# Design review: a nanobody against a VapC family toxin

The target was a type II toxin-antitoxin system VapC family toxin from a Nitrospirota bacterium.

Target sequence: MTETVFVDSFAWIAAINKSDDYHEISLKAIETFLKNGIKLITSNYVIIETINALSKAEFRKAVAEFVDKLEKSPSVEIITITDEIYNNAWMLYQQRMDKDWGITDCTSFEVMRIFNIKKAFTNDKHFEQAGYFLVLK

Starting nanobody, numbered sequentially along the chain: QVQLVESGGGLVQAGGSLRLSCGASGTDSEIYLMGWYRQASGKQRELVASITSDGNTNYADSVKGRFTISRDNAKNTVYLQMNSLKPEDTAVYYCKAYEIDGTDIDPYWGQGTQVTVSS

Predicted complex (target, then binder):
Amino acid sequence: MTETVFVDSFAWIAAINKSDDYHEISLKAIETFLKNGIKLITSNYVIIETINALSKAEFRKAVAEFVDKLEKSPSVEIITITDEIYNNAWMLYQQRMDKDWGITDCTSFEVMRIFNIKKAFTNDKHFEQAGYFLVLK
Amino acid sequence: QVQLVESGGGLVQAGGSLRLSCGASGTDSEIYLMGWYRQASGKQRELVASITSDGNTNYADSVKGRFTISRDNAKNTVYLQMNSLKPEDTAVYYCKAYEIDGTDIDPYWGQGTQVTVSS
């Protein structure tokens, strides 16, 4: 059984942006996970969020190259958010009036539920609130 | 459990030098990133310098040119050479390390060592 980690935009942004406080540890962790046969799952919504966070022209080449590498990696799967996943995430969003969870987070939680993923690479405490473990403690 | 043991703090006159050491023990896993943070009284803890096992360094702007971070991978020990010390460098200095073990990235902190720079 292959161990699987959900990767949130925090980790991708850190891996791309050399000035990010978490740049070195994010790159090293991703490299280590892939080397050790760990499957990385993310979503197209997370990738869109990552690209938009790094919209400045100075990042354009680095983002494009990084996303191209992700799309070609056999150990990284980018899940397409279907109408079903979105609708379930939207229901979760509406139900949790007590939480500050964005819609992208809710789609991530739905992906993690469907694929039975327990651990996320993020510093976003919303994932812990939703009952998931964090790669980064 | 990773344990971090710091040493080398103390009282020094402005313009003087100190060398901090931090040794990591208690693991066979890779200690990839080690560094120093400091916390002055009433302020938030801030990064001073960090170094990867590959030798890549990062420094806060306020210490560039005055402080040098280095490490001995065989001993899992990180050093901070602090030259041209100023009263504003007065703080508790904390060692930090990250361990990657499986899919866990665990931060560890030392107990802190006081550095006091008198004018």

All structures and binding effects described here, however plausible, were computed rather than measured.

## 1. T103Y

Thr103, in the binder's CDR3, hydrogen-bonded to target Glu3 and Lys119 and touched Val5, Phe33 and Ile38. As a result of T103Y, much predicted affinity was lost. The variant could not be placed reliably on the target, so no contacts explained the loss.

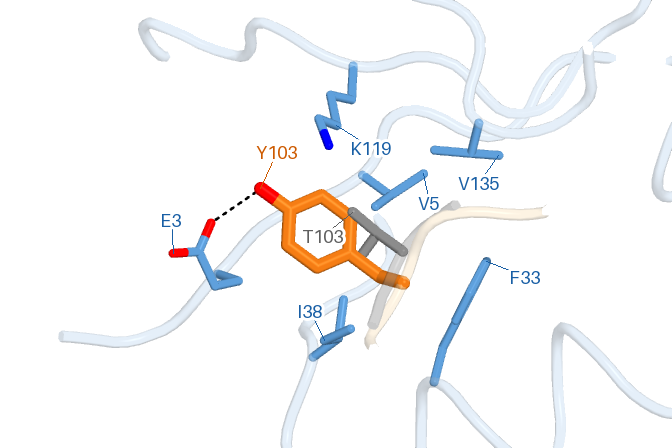
T103Y near target Glu3, Phe33 and Lys119, with the old side chain gray, the new one orange and target residues blue. Throughout, dashed lines are the polar contacts of just the one model drawn; the text goes by what most predictions agree on, which may be fewer bonds.

## 2. T103F

T103F replaced the same threonine, the partner of target Glu3 and Lys119, with a ring lacking a hydroxyl. With this substitution, engagement was expected to be severely impaired. Again no dependable binding geometry emerged, suggesting that a bulky ring was hard to accommodate here.

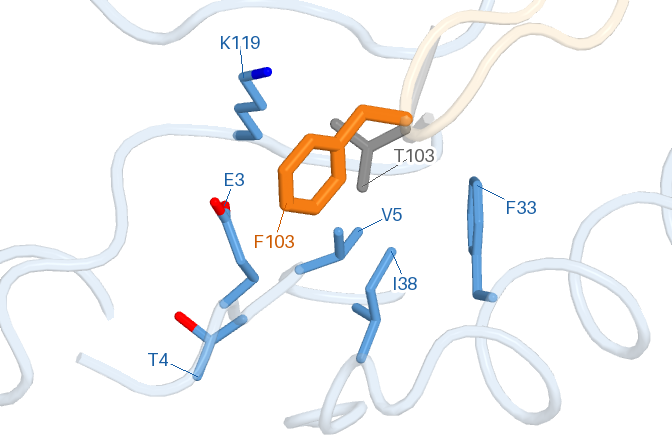
T103F beside target Glu3, Val5, Phe33 and Lys119.

## 3. P107Q

Pro107, late in CDR3, rested against target Lys137. Benchmarked against the starting design, the P107Q variant ranked far higher for predicted binding and was carried forward.

Gln107 hydrogen-bonded to target Tyr22. Binder Leu47, Tyr98 and Asp104 also gained packing with target Asp21, Tyr22 and Lys137, respectively. The new polar contact probably helped, and removing proline's backbone constraint may have let the loop settle.

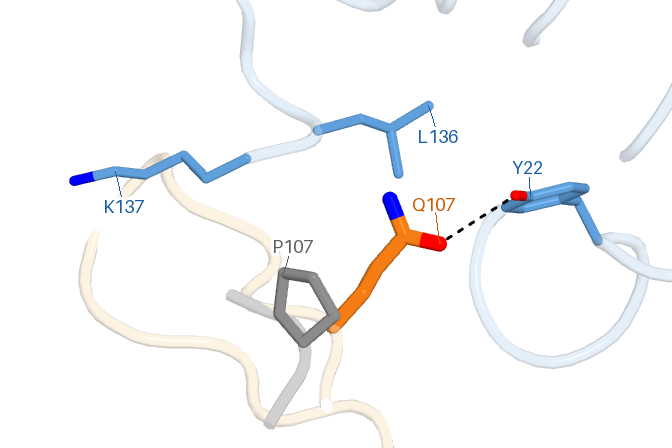
P107Q with target Tyr22, Leu136 and Lys137.

## 4. L33F

Leu33 in CDR1 lay against Glu24 and Ile25 on a target helix. Enlarging it through L33F cost predicted affinity. Phe33 found no lasting contact, and binder Gln107 lost its hydrogen bond to target Tyr22. The rigid ring probably fitted poorly in the space leucine had occupied.

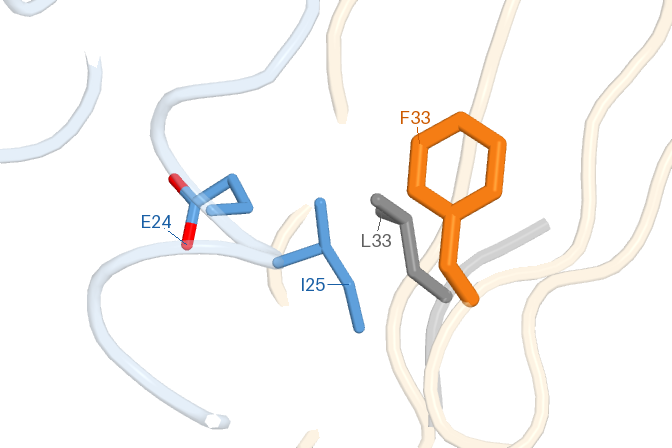
L33F beside target Glu24 and Ile25.

## 5. T103V

T103V kept the shape of binder Thr103 but put a methyl in place of its hydroxyl, beside its hydrogen-bond partners, target Glu3 and Lys119. Modelled engagement was greatly impaired.

Val103 touched the same target residues but made neither hydrogen bond, and the bond from binder Gln107 to target Tyr22 also disappeared. Packing alone seemed insufficient at this position.

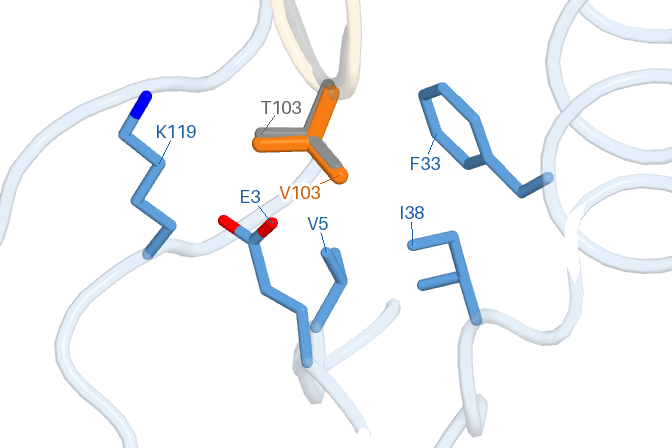
T103V among target Glu3, Val5, Phe33, Ile38 and Lys119.

## 6. T103D

T103D placed a negative charge where the binder's threonine had bonded to target Glu3 and Lys119. Against the best design so far, this variant ranked higher for predicted binding and was kept alongside P107Q.

Asp103 left target Val5, Phe33 and Ile38, instead forming a salt bridge with Lys119, touching Met1 and hydrogen-bonding to the Thr2 backbone. Binder Ile100 also reached target Thr32. Charge pairing and the backbone bond plausibly outweighed the lost contacts.

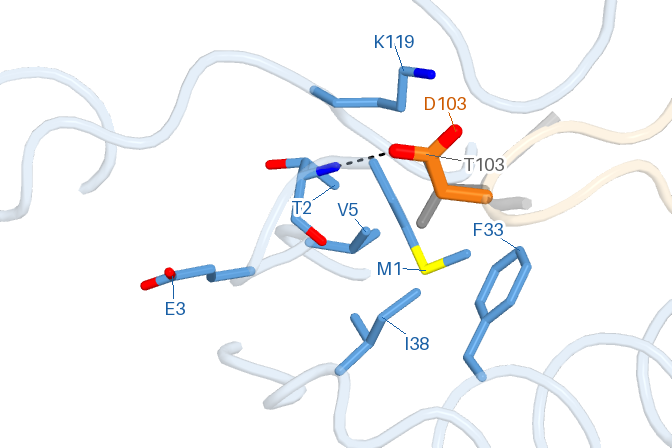
T103D with target Met1, Thr2, Glu3 and Lys119.

## 7. Y32F/Y98V

Tyr32 in CDR1 contacted target Glu24 and Lys28, while Tyr98 in CDR3 met target Tyr22 and Ile25. As a result of Y32F/Y98V, predicted affinity was gained, and both substitutions were carried forward.

Phe32 kept the same partners, and Val98 retained only Ile25. Binder Gln107 now lay against target Tyr22, and the binder's Gly102 backbone bonded to target Asn36. A smaller residue at 98 may have let CDR3 seat better, although this variant alone could not apportion the credit.

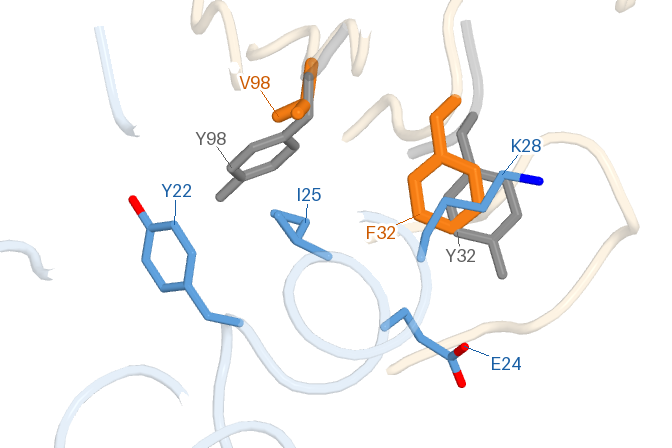
Y32F/Y98V with target Tyr22, Glu24, Ile25 and Lys28.

## 8. F32L/I105V

Binder Phe32 touched target Glu24 and Lys28. Ile105 in CDR3 nestled among target Ile25, Ala29, Phe121, Val135 and Leu136, pairing its backbone with Val135 and Lys137. With F32L/I105V, engagement was expected to be much weaker.

Leu32 lost Glu24, while Val105 kept the backbone pairing but no longer reached Ile25, Ala29 or Phe121. Either loss of packing could have been responsible.

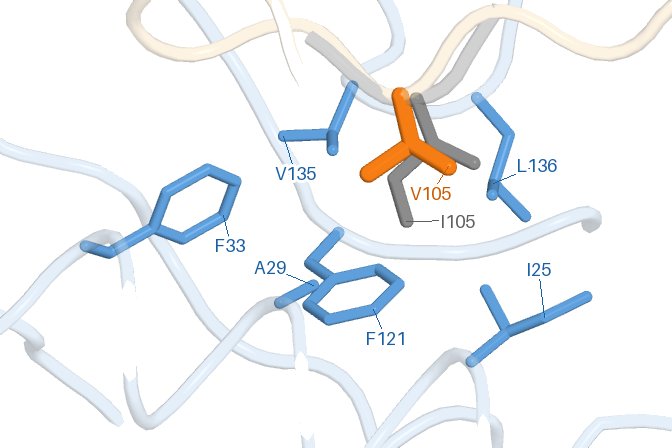
I105V among target Ile25, Ala29, Phe121, Val135 and Leu136.

## 9. F32D

F32D exchanged the binder's ring against target Glu24 and Lys28 for a short acid. The variant ranked far below the best design so far for predicted binding.

Asp32 touched only Lys28, without a salt bridge. Binder Asp54 paired with that lysine but also approached the like-charged target Glu31. An acid apparently could not replace the ring's broad packing surface.

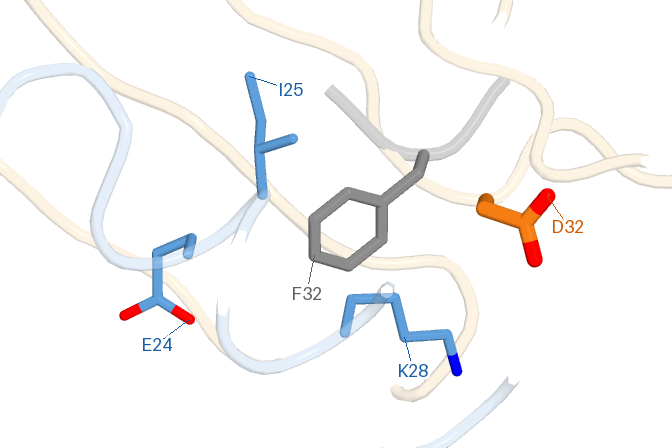
F32D near target Glu24, Ile25 and Lys28.

## 10. K96P

Lys96, at the base of CDR3, hydrogen-bonded to target Tyr22. K96P brought a large loss of predicted affinity. Pro96 made no stable target contact, and binder Leu33 and Ile100 both left target Ile25. Losing the lysine may have unsettled the neighboring packing, with proline's rigidity a possible further burden.

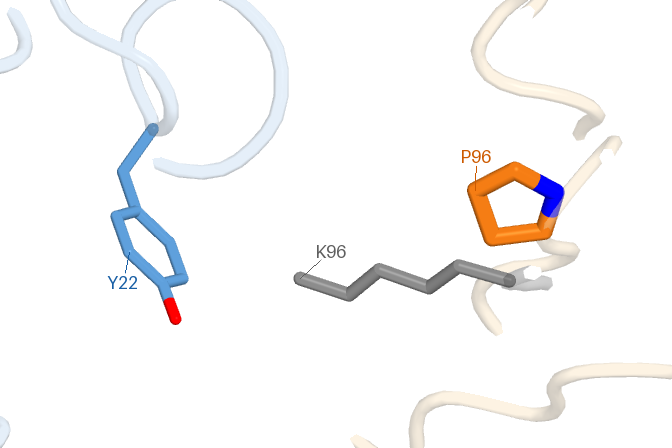
K96P beside target Tyr22.

## 11. F32V

F32V put a small, branched hydrophobic residue where binder Phe32 had spanned target Glu24 and Lys28. Engagement was predicted to suffer heavily. Val32 reached only Lys28, and binder Leu33 and Ile100 lost target Ile25. Hydrophobicity without the ring's reach appeared inadequate.

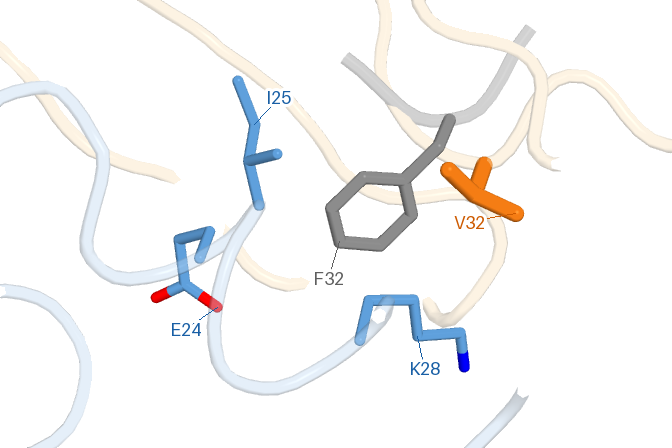
F32V near target Glu24, Ile25 and Lys28.

## 12. V98Y

Binder Val98 touched target Ile25, and V98Y restored the original tyrosine while keeping Phe32. Compared with the best design so far, the variant ranked far lower for computed binding.

Tyr98 regained target Tyr22, but the hydrogen bonds from binder Gly102 and Asp103 to target Asn36 and Thr2 vanished. This reversal isolated the value of Val98, whose compactness probably helped position the rest of the loop.

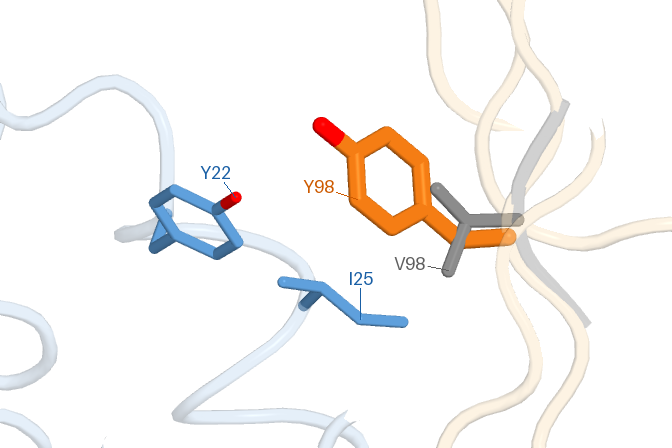
V98Y with target Tyr22 and Ile25.

## 13. F32L

F32L, this time alone, replaced the binder's ring against target Glu24 and Lys28. As a result, predicted affinity fell sharply. Leu32 held only Lys28, and binder Ile100 lost target Ile25 and Lys28.

Aspartate, valine and leucine had all surrendered Glu24, suggesting that an aromatic ring was needed to span both helix residues. Because F32L sufficed for a large loss, the effect of I105V in variant 8 remained unresolved.

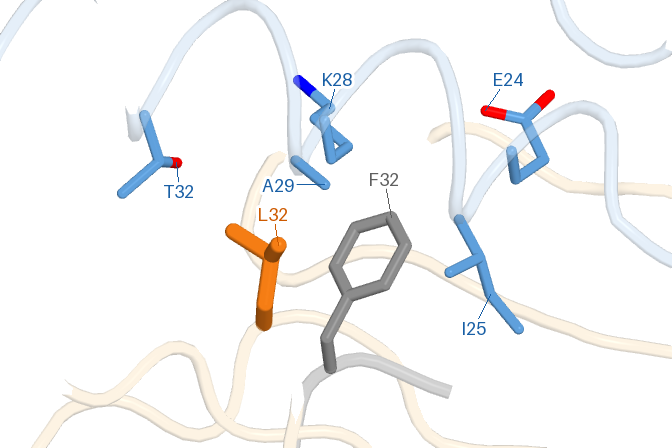
F32L beside target Glu24, Ile25 and Lys28.

## 14. K96A

K96A trimmed away the binder side chain that bonded to target Tyr22. With alanine there, engagement was expected to be strongly impaired. Ala96 had no persistent target contact, and binder Leu33 and Ile100 again lost target Ile25. The resemblance to K96P pointed to the missing lysine as the common cause.

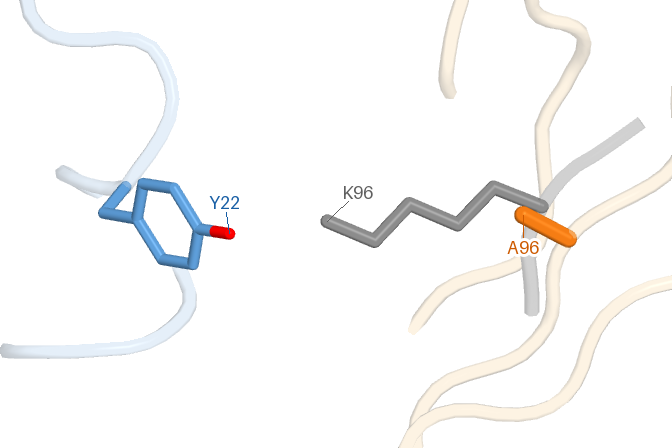
K96A beside target Tyr22.

## 15. T52N

Thr52 in CDR2 leaned against target Glu24. Benchmarked against the best design so far, T52N ranked lower for predicted binding. Asn52 formed a hydrogen bond to Glu24 in place of the packing, and nothing else changed, so the contacts did not readily explain the decline.

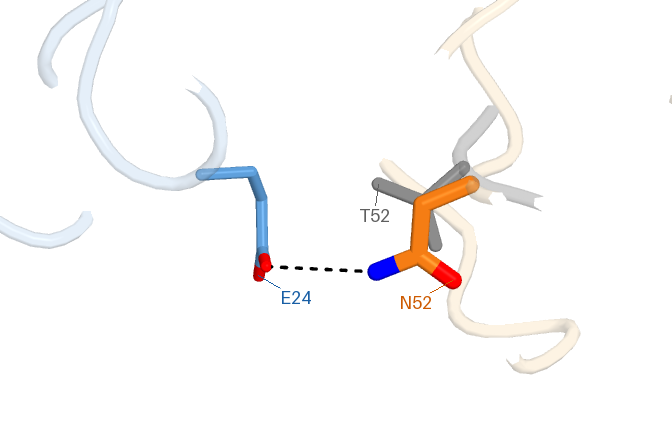
T52N next to target Glu24.

## 16. I105T

Binder Ile105 filled the hydrophobic patch formed by target Ile25, Ala29, Phe121, Val135 and Leu136. With I105T, much predicted affinity was lost.

Thr105 preserved the backbone bonds but fell short of Ile25, Ala29 and Phe121, and binder Gly102 and Asp103 lost hydrogen bonds. Threonine was probably too small and polar for this patch.

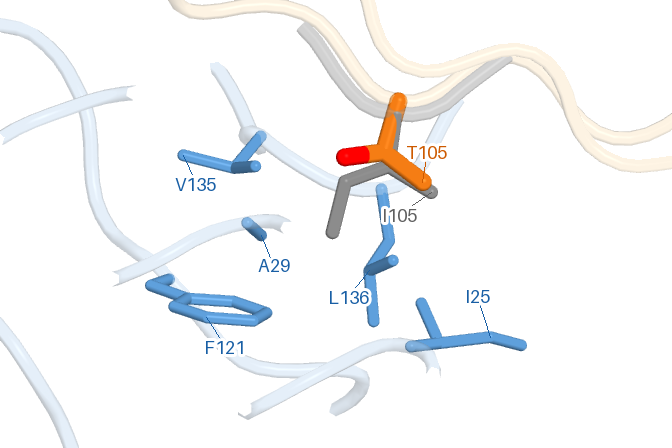
I105T among target Ile25, Ala29, Phe121, Val135 and Leu136.

## 17. I100F/D103Y

In CDR3, Ile100 lay along target Ile25, Lys28, Ala29 and Thr32, while Asp103 engaged target Met1, Thr2 and Lys119. When the binder took on I100F/D103Y, modelled engagement was impaired.

Phe100 kept only Lys28 and Ala29. Tyr103 bonded to target Glu3 and touched Phe33, Ile38 and Lys119, so a ring could be accommodated in this setting, but the salt bridge was gone. Neither substitution could be blamed separately.

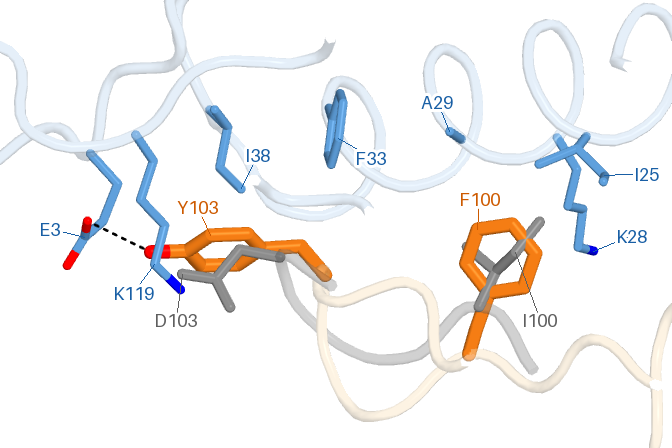
I100F/D103Y with target Glu3, Lys28, Ala29, Phe33 and Lys119.

## The best design and what the target wants

The best design overall was variant 7, carrying Y32F/Y98V/T103D/P107Q. It ranked far above the start for predicted binding, with a confidently modelled interface.

Final sequence: QVQLVESGGGLVQAGGSLRLSCGASGTDSEIFLMGWYRQASGKQRELVASITSDGNTNYADSVKGRFTISRDNAKNTVYLQMNSLKPEDTAVYYCKAVEIDGDDIDQYWGQGTQVTVSS

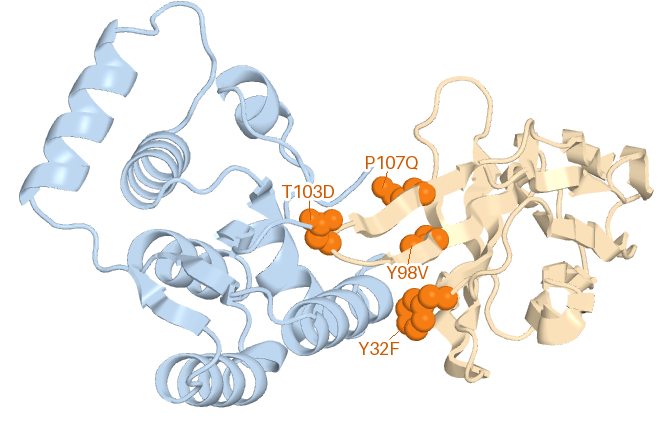
The whole final complex, with the target pale blue, the binder pale orange and side chains that differ from the start as orange spheres.

The predictions favored close hydrophobic packing along the target helix from Glu24 to Thr32, supplied by an aromatic residue at binder position 32, leucine at 33, compact valine at 98 and isoleucine at 100. Binder Ile105 linked that helix to target Phe121 while pairing its backbone with the target's C-terminal residues.

Around this core, they favored specific polar partners: binder Lys96 and Gln107 for target Tyr22, and Asp103 for target Lys119. Binder Asp104, never varied, formed salt bridges with target Lys119 and Lys137.

They disfavored smaller nonaromatic residues at binder position 32, phenylalanine at 33, asparagine at 52, tyrosine at 98, valine or rings at 103, threonine at 105 and removal of Lys96. An added local contact did not ensure better predicted binding, particularly when contacts elsewhere in CDR3 were lost.